A minibinder against a YciI-like protein from Neobacillus

The target was a YciI-like protein from Neobacillus, possibly a single domain of it. Its site was a largely helical surface, bordered by a short stretch of strand and by loops.

Target sequence: MEQLYFLETAIPKKENWLQNMTEEEKAVMAQHFAYVNQLFSEGKIFFSGACTDGAMGIIIYQAESYESAFEMFQNDPLVKSGITNTDLHPFKAGHMQ

Starting minibinder, 63 residues: MRSDDEIIEDFPEFYADFFKGMDKEDVLDLVEPILDVMEETGELKDPELREEIMRRVREILDR

Folding the sequences together gives this model.
Amino acid sequence: MEQLYFLETAIPKKENWLQNMTEEEKAVMAQHFAYVNQLFSEGKIFFSGACTDGAMGIIIYQAESYESAFEMFQNDPLVKSGITNTDLHPFKAGHMQ
Amino acid sequence: MRSDDEIIEDFPEFYADFFKGMDKEDVLDLVEPILDVMEETGELKDPELREEIMRRVREILDR
Repeated sequence: MEQLYFLETAIPKKENWLQNMTEEEKAVMAQHFAYVNQLFSEGKIFFSGACTDGAMGIIIYQAESYESAFEMFQNDPLVKSGITNTDLHPFKAGHMQ
Repeated sequence: MRSDDEIIEDFPEFYADFFKGMDKEDVLDLVEPILDVMEETGELKDPELREEIMRRVREILDR
């Protein structure tokens, strides 16, 4: 079992951001979700989701190395745009159903 | 790959809820490119499924 996991976080920079997105930000979010769906179909994403209170979105990448995960992270349209605070961390699940 | 049943149950609820508070036509415009990618990847092969997804998105936005 040599698959590693990496957590991307995306945290809004502005209060009530989801209710107040600009047209440019909406376009970035659409491209972001399209990217996420593409990677998921390729088996590169273990899990993705978002806090329902708007606090953050997350992606758990499956990758062989940090460098591979970082490349996927850097290519995320959300990360490229800078409209949210994004970061990438090594991840390990403690419990899952 | 998600099944057709999973897509029809989950996709409309997630995206309509995630974008609640936006103008309805803006939400529909954001959802269409996502569906385009799903067709390109083969996850969404049936045009009737795509139409049903859009119908449910509109239904949720009208609530």

Every structure and outcome described here was predicted by computer, and none was measured in a laboratory.

In the starting model, Phe14, Tyr15, Phe18 and Phe19 on the binder's first helix gathered around target Phe33. The second helix ran along the target from Lys26 to Gln38. Each step swapped binder residues in the best design so far.

The first step changed tyrosine 15 to leucine and phenylalanine 18 to glutamate, and the pair ranked worse. Both rings had rested on target Phe33, with binder Phe18 also reaching target Leu18 and Ala50. The variant could not be placed reliably. A charge among those nonpolar groups was plausibly costly, though the two swaps were not separated here.

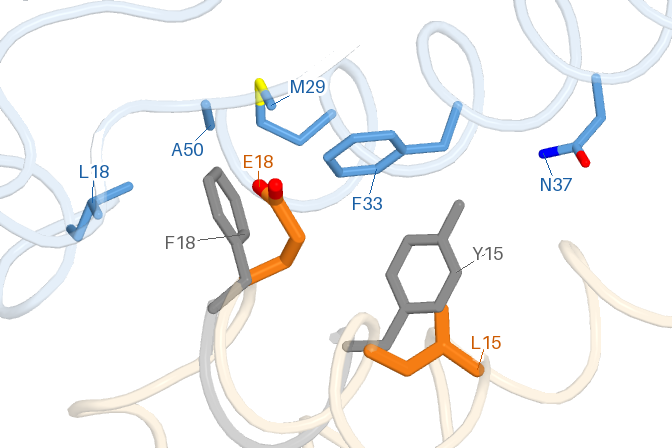
Phenylalanine 18 to glutamate and tyrosine 15 to leucine are overlaid on the earlier pose, with old side chains gray, new ones orange, and target residues including Leu18, Phe33 and Ala50 blue. In every panel, a dashed line is a polar contact in that particular model; only those that persist from model to model count as bonds in the text.

Changing phenylalanine 14 to arginine, aspartate 26 to glutamine and valine 37 to asparagine was expected to hurt. The original residues had, respectively, touched target Phe33, formed a salt bridge with target Lys26 and covered target Ala34. No dependable pose emerged, perhaps because two nonpolar contacts and a charge pair were disturbed at once.

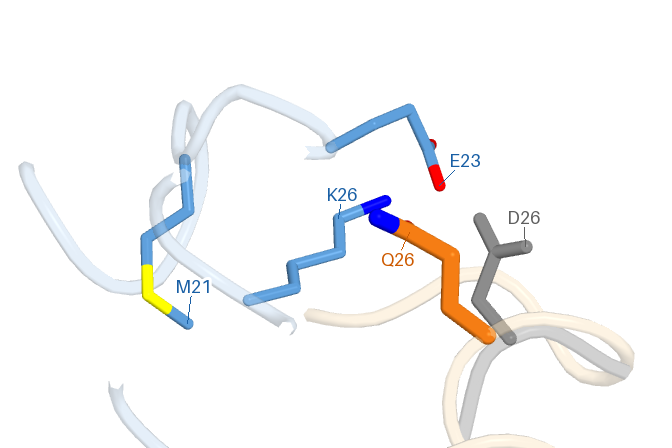
Aspartate 26 to glutamine is overlaid on the earlier pose beside target Met21, Glu23 and Lys26.

Phenylalanine 19 to isoleucine, with methionine 22 to tyrosine, came out behind in the prediction. Both original residues had leaned on target Met21, and Met22, in the loop between the binder's helices, also met target Lys26. The new shapes may have fitted less well, but their placement was uncertain.

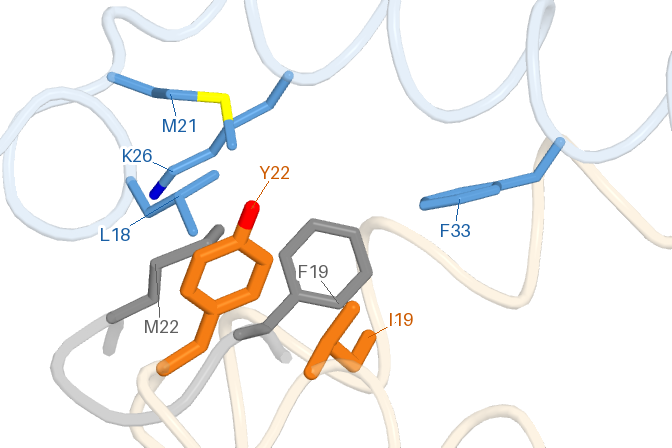
Methionine 22 to tyrosine and phenylalanine 19 to isoleucine appear with target Leu18, Met21, Lys26 and Phe33.

The next step combined phenylalanine 19 to methionine, methionine 22 to tryptophan and leucine 30 to aspartate, and was computed to be unfavorable. Binder Leu30 had lain against target Lys26 and Ala30. A short, charged aspartate is a poor substitute for such packing, although with three swaps and no trustworthy pose the cause stayed open.

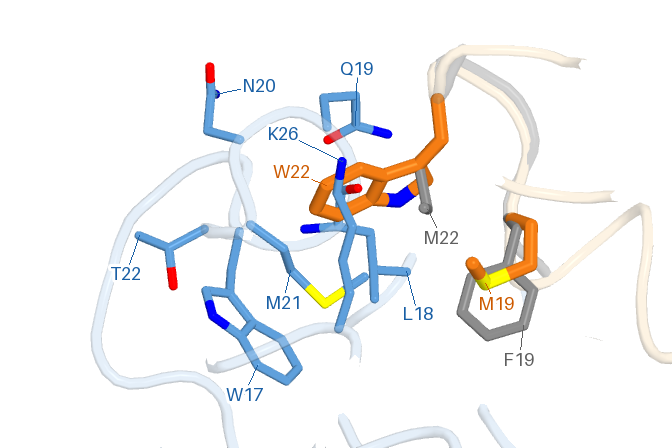
Methionine 22 to tryptophan and phenylalanine 19 to methionine are overlaid on the earlier pose near target Leu18, Met21 and Lys26.

Glutamate 43 to glutamine ranked about the same. This loop residue beyond the second helix had only grazed target Asn37, and removing its charge gave no well-defined pose.

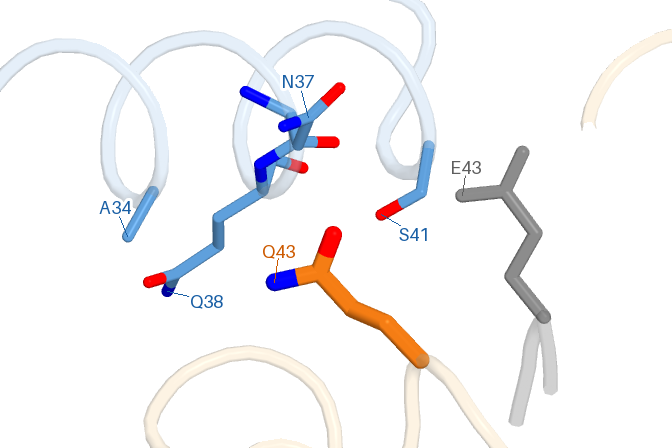
Glutamate 43 to glutamine is shown with target Ala34, Asn37, Gln38 and Ser41.

Phenylalanine 14 to aspartate, aspartate 26 to tyrosine and threonine 41 to asparagine together ranked worse. They removed a ring from target Phe33, the acid paired with target Lys26, and a threonine resting on target Gln38. The model was too uncertain to show what replaced those contacts.

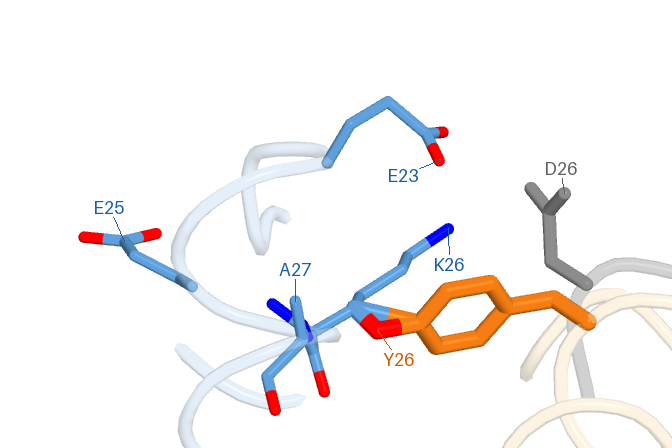
Aspartate 26 to tyrosine is shown with target Glu23, Glu25, Lys26 and Ala27.

Swapping arginine 2 to histidine and aspartate 26 to tryptophan left the prediction about level. Binder Arg2 had hydrogen-bonded to target Asn37 and touched target Phe40. Binder Asp26 had been near both Lys26 and Glu23 of the target, so attraction and repulsion may have partly cancelled. The variant had no reliable pose, and the starting sequence remained the best design so far.

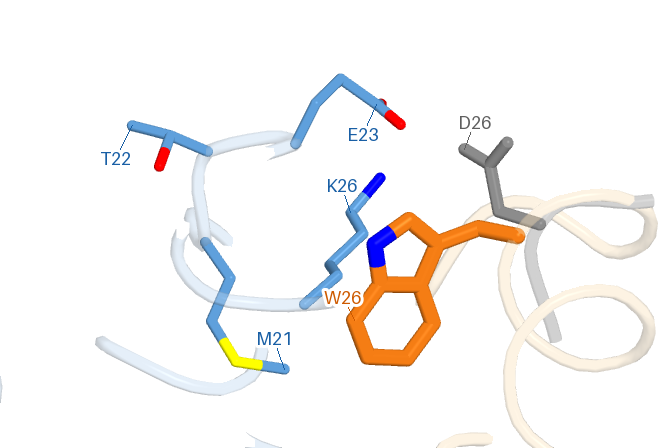
Aspartate 26 to tryptophan is overlaid on the earlier pose near target Met21, Glu23 and Lys26.

Methionine 22 to phenylalanine, proline 33 to methionine and glutamate 43 to glutamine came out ahead in the prediction, and all three were kept. The binder shifted on the target. Its residue 22 moved from target Met21 and Lys26 to Leu18 and Gln19. Where the proline had scarcely met target Ala34, binder Met33 lay against target Lys26 and Ala27. Binder Gln43 hydrogen-bonded to target Asn37 and to the backbone of target Ala34 and Gln38.

Removing a proline may have steadied the second helix, and glutamine can donate hydrogen bonds that charged glutamate cannot. Yet the glutamine alone had made little difference, and no single swap could be credited.

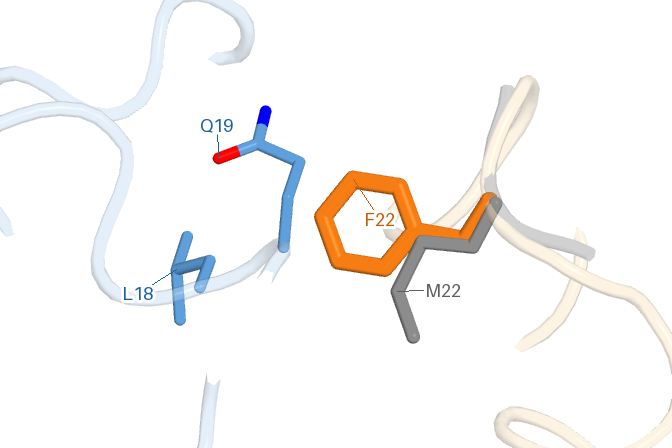
Methionine 22 to phenylalanine appears with target Leu18 and Gln19, with the old binder overlaid on the new pose.

Arginine 2 to leucine, isoleucine 34 to serine and methionine 38 to leucine were together expected to hurt. Binder residue 2 lost its hydrogen bond to target Asn37, and the serine kept target Ala30 but no longer reached target Phe33. Binder residue 38 still touched target Ala34, which made the other two swaps the likelier causes.

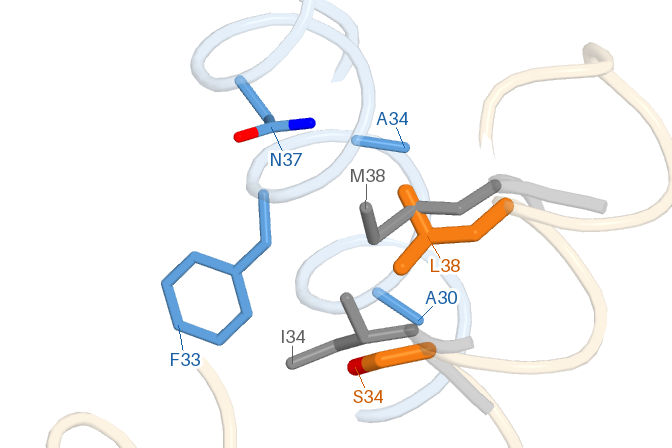
Isoleucine 34 to serine and methionine 38 to leucine are shown with target Ala30, Phe33, Ala34 and Asn37.

With phenylalanine 18 to leucine and isoleucine 34 to lysine, the design ranked far worse. The ring had contacted target Leu18 and Ala50, and the isoleucine target Ala30 and Phe33. No convincing pose remained, plausibly because one nonpolar side chain shrank while the other became charged.

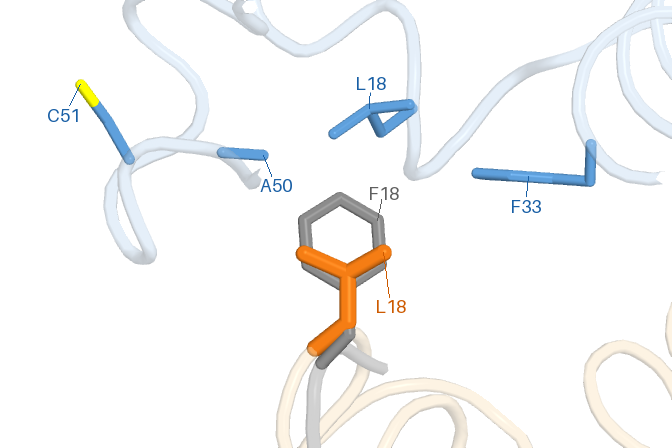
Phenylalanine 18 to leucine is overlaid on the earlier pose among target Leu18, Phe33, Ala50 and Cys51.

Tyrosine 15 to leucine and valine 37 to isoleucine came out far ahead in the prediction and were carried forward. Binder Leu15 kept the contact with target Phe33, while Ile37, one carbon larger than valine, added target Ala30 to Gln31 and Ala34. Elsewhere, binder Phe14 gained target Gly49 and Ala50, and binder Phe18 gained target Met29, although binder Phe22 and Met33 gave up some contacts. The pair may have let the first helix seat more closely. Leucine's presence here also suggested that the glutamate had been the problem in the first step.

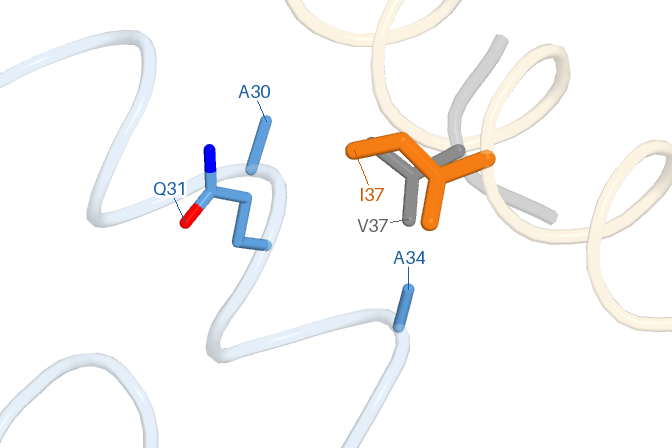
Valine 37 to isoleucine is shown with target Ala30, Gln31 and Ala34.

Isoleucine 34 to serine, on its own, was computed to be strongly unfavorable. The small polar side chain still touched target Ala30 but lost target Phe33, as did binder Phe18 and Phe19. The isoleucine thus seemed to support the whole cluster around that ring.

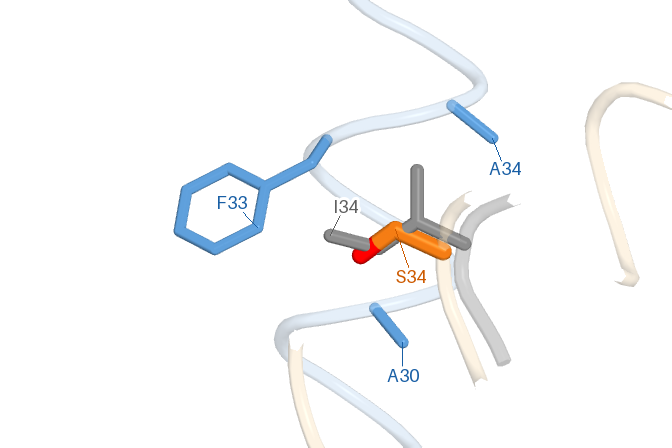
Isoleucine 34 to serine is shown with target Ala30, Phe33 and Ala34.

Phenylalanine 18 to glutamate alone ranked far worse. The ring had spanned target Leu18, Met29, Phe33 and Ala50, whereas glutamate retained only Phe33. Binder Phe14 also left the target strand. This nonpolar patch probably offered a carboxylate nothing in return for the water it would shed.

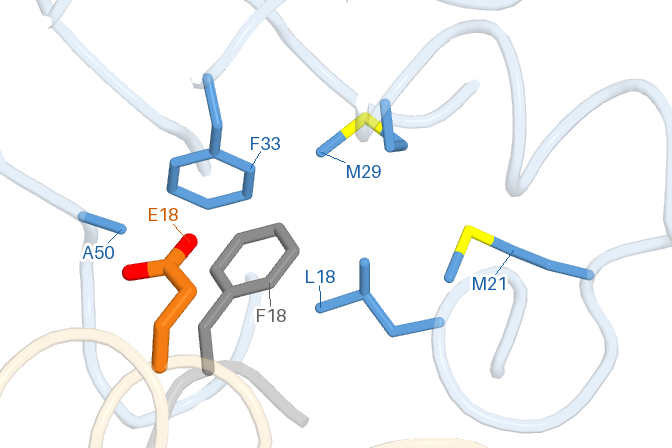
Phenylalanine 18 to glutamate appears among target Leu18, Met21, Met29, Phe33 and Ala50.

The swap of phenylalanine 14 to alanine fell far behind in the prediction. The ring had linked target Phe33 with Gly49 and Ala50 on the target strand. Alanine made no lasting contact, its methyl group apparently too short for the gap.

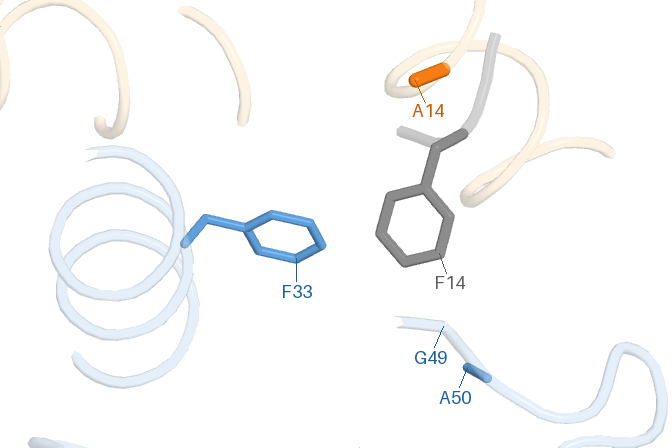
Phenylalanine 14 to alanine is shown with target Phe33, Gly49 and Ala50.

Aspartate 17 to histidine was expected to hurt. This first-helix aspartate had only brushed target Thr52, and histidine found no steady partner, so direct contacts explained little. The loss of a hydrogen bond from binder Lys20 to the backbone of target Thr52 may have contributed.

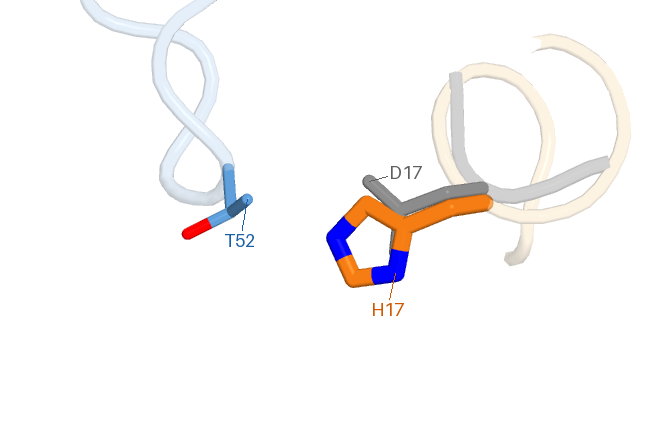
Aspartate 17 to histidine is shown beside target Thr52.

Glycine 21 to alanine was computed to be favorable and was kept. The loop glycine had made no consistent contact, while alanine rested on target Gln19, and binder Phe19 regained target Met21. The added methyl group may have both supplied packing and stiffened the loop.

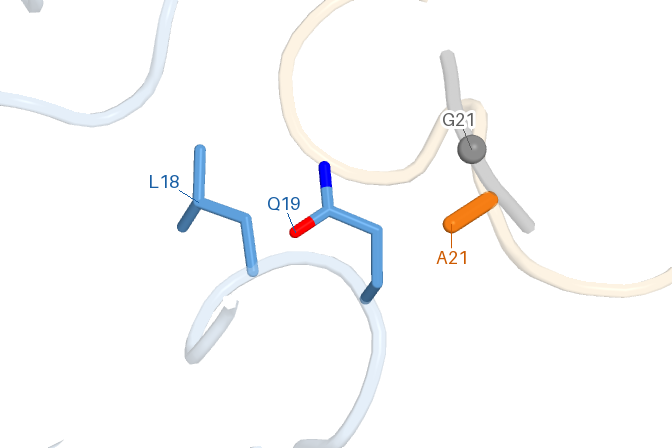
Glycine 21 to alanine is shown with target Leu18 and Gln19.

The best design overall carried Leu15, Ala21, Phe22, Met33, Ile37 and Gln43. It ranked far better than the start, and its interface was predicted with confidence.

Final sequence: MRSDDEIIEDFPEFLADFFKAFDKEDVLDLVEMILDIMEETGQLKDPELREEIMRRVREILDR

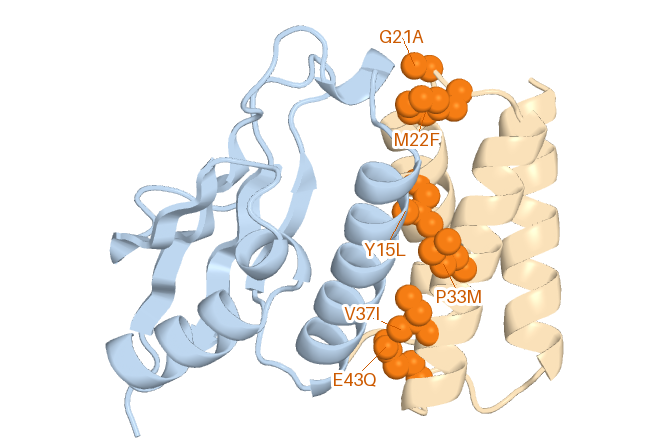
The whole final complex is shown with the target pale blue, the binder pale orange and the side chains that differ from the start as orange spheres.

The predictions favored a binder that surrounded target Phe33 with bulky nonpolar side chains. Binder Phe14, Phe18 and Ile34 had the clearest support, with the two rings also reaching the target strand, and binder Leu15 and Phe19 completed the cluster. Nonpolar Met33, Ile37 and Met38 of the binder covered target Ala27, Ala30 and Ala34. At the edges, the favored design set its Ala21 and Phe22 against target Gln19 and used its Lys20 and Gln43 for hydrogen bonds to the target backbone, though of these only Ala21 was shown to help alone. The predictions argued against shrinking binder position 14, putting an acid at 18, making 34 small and polar, or replacing Asp17 with histidine.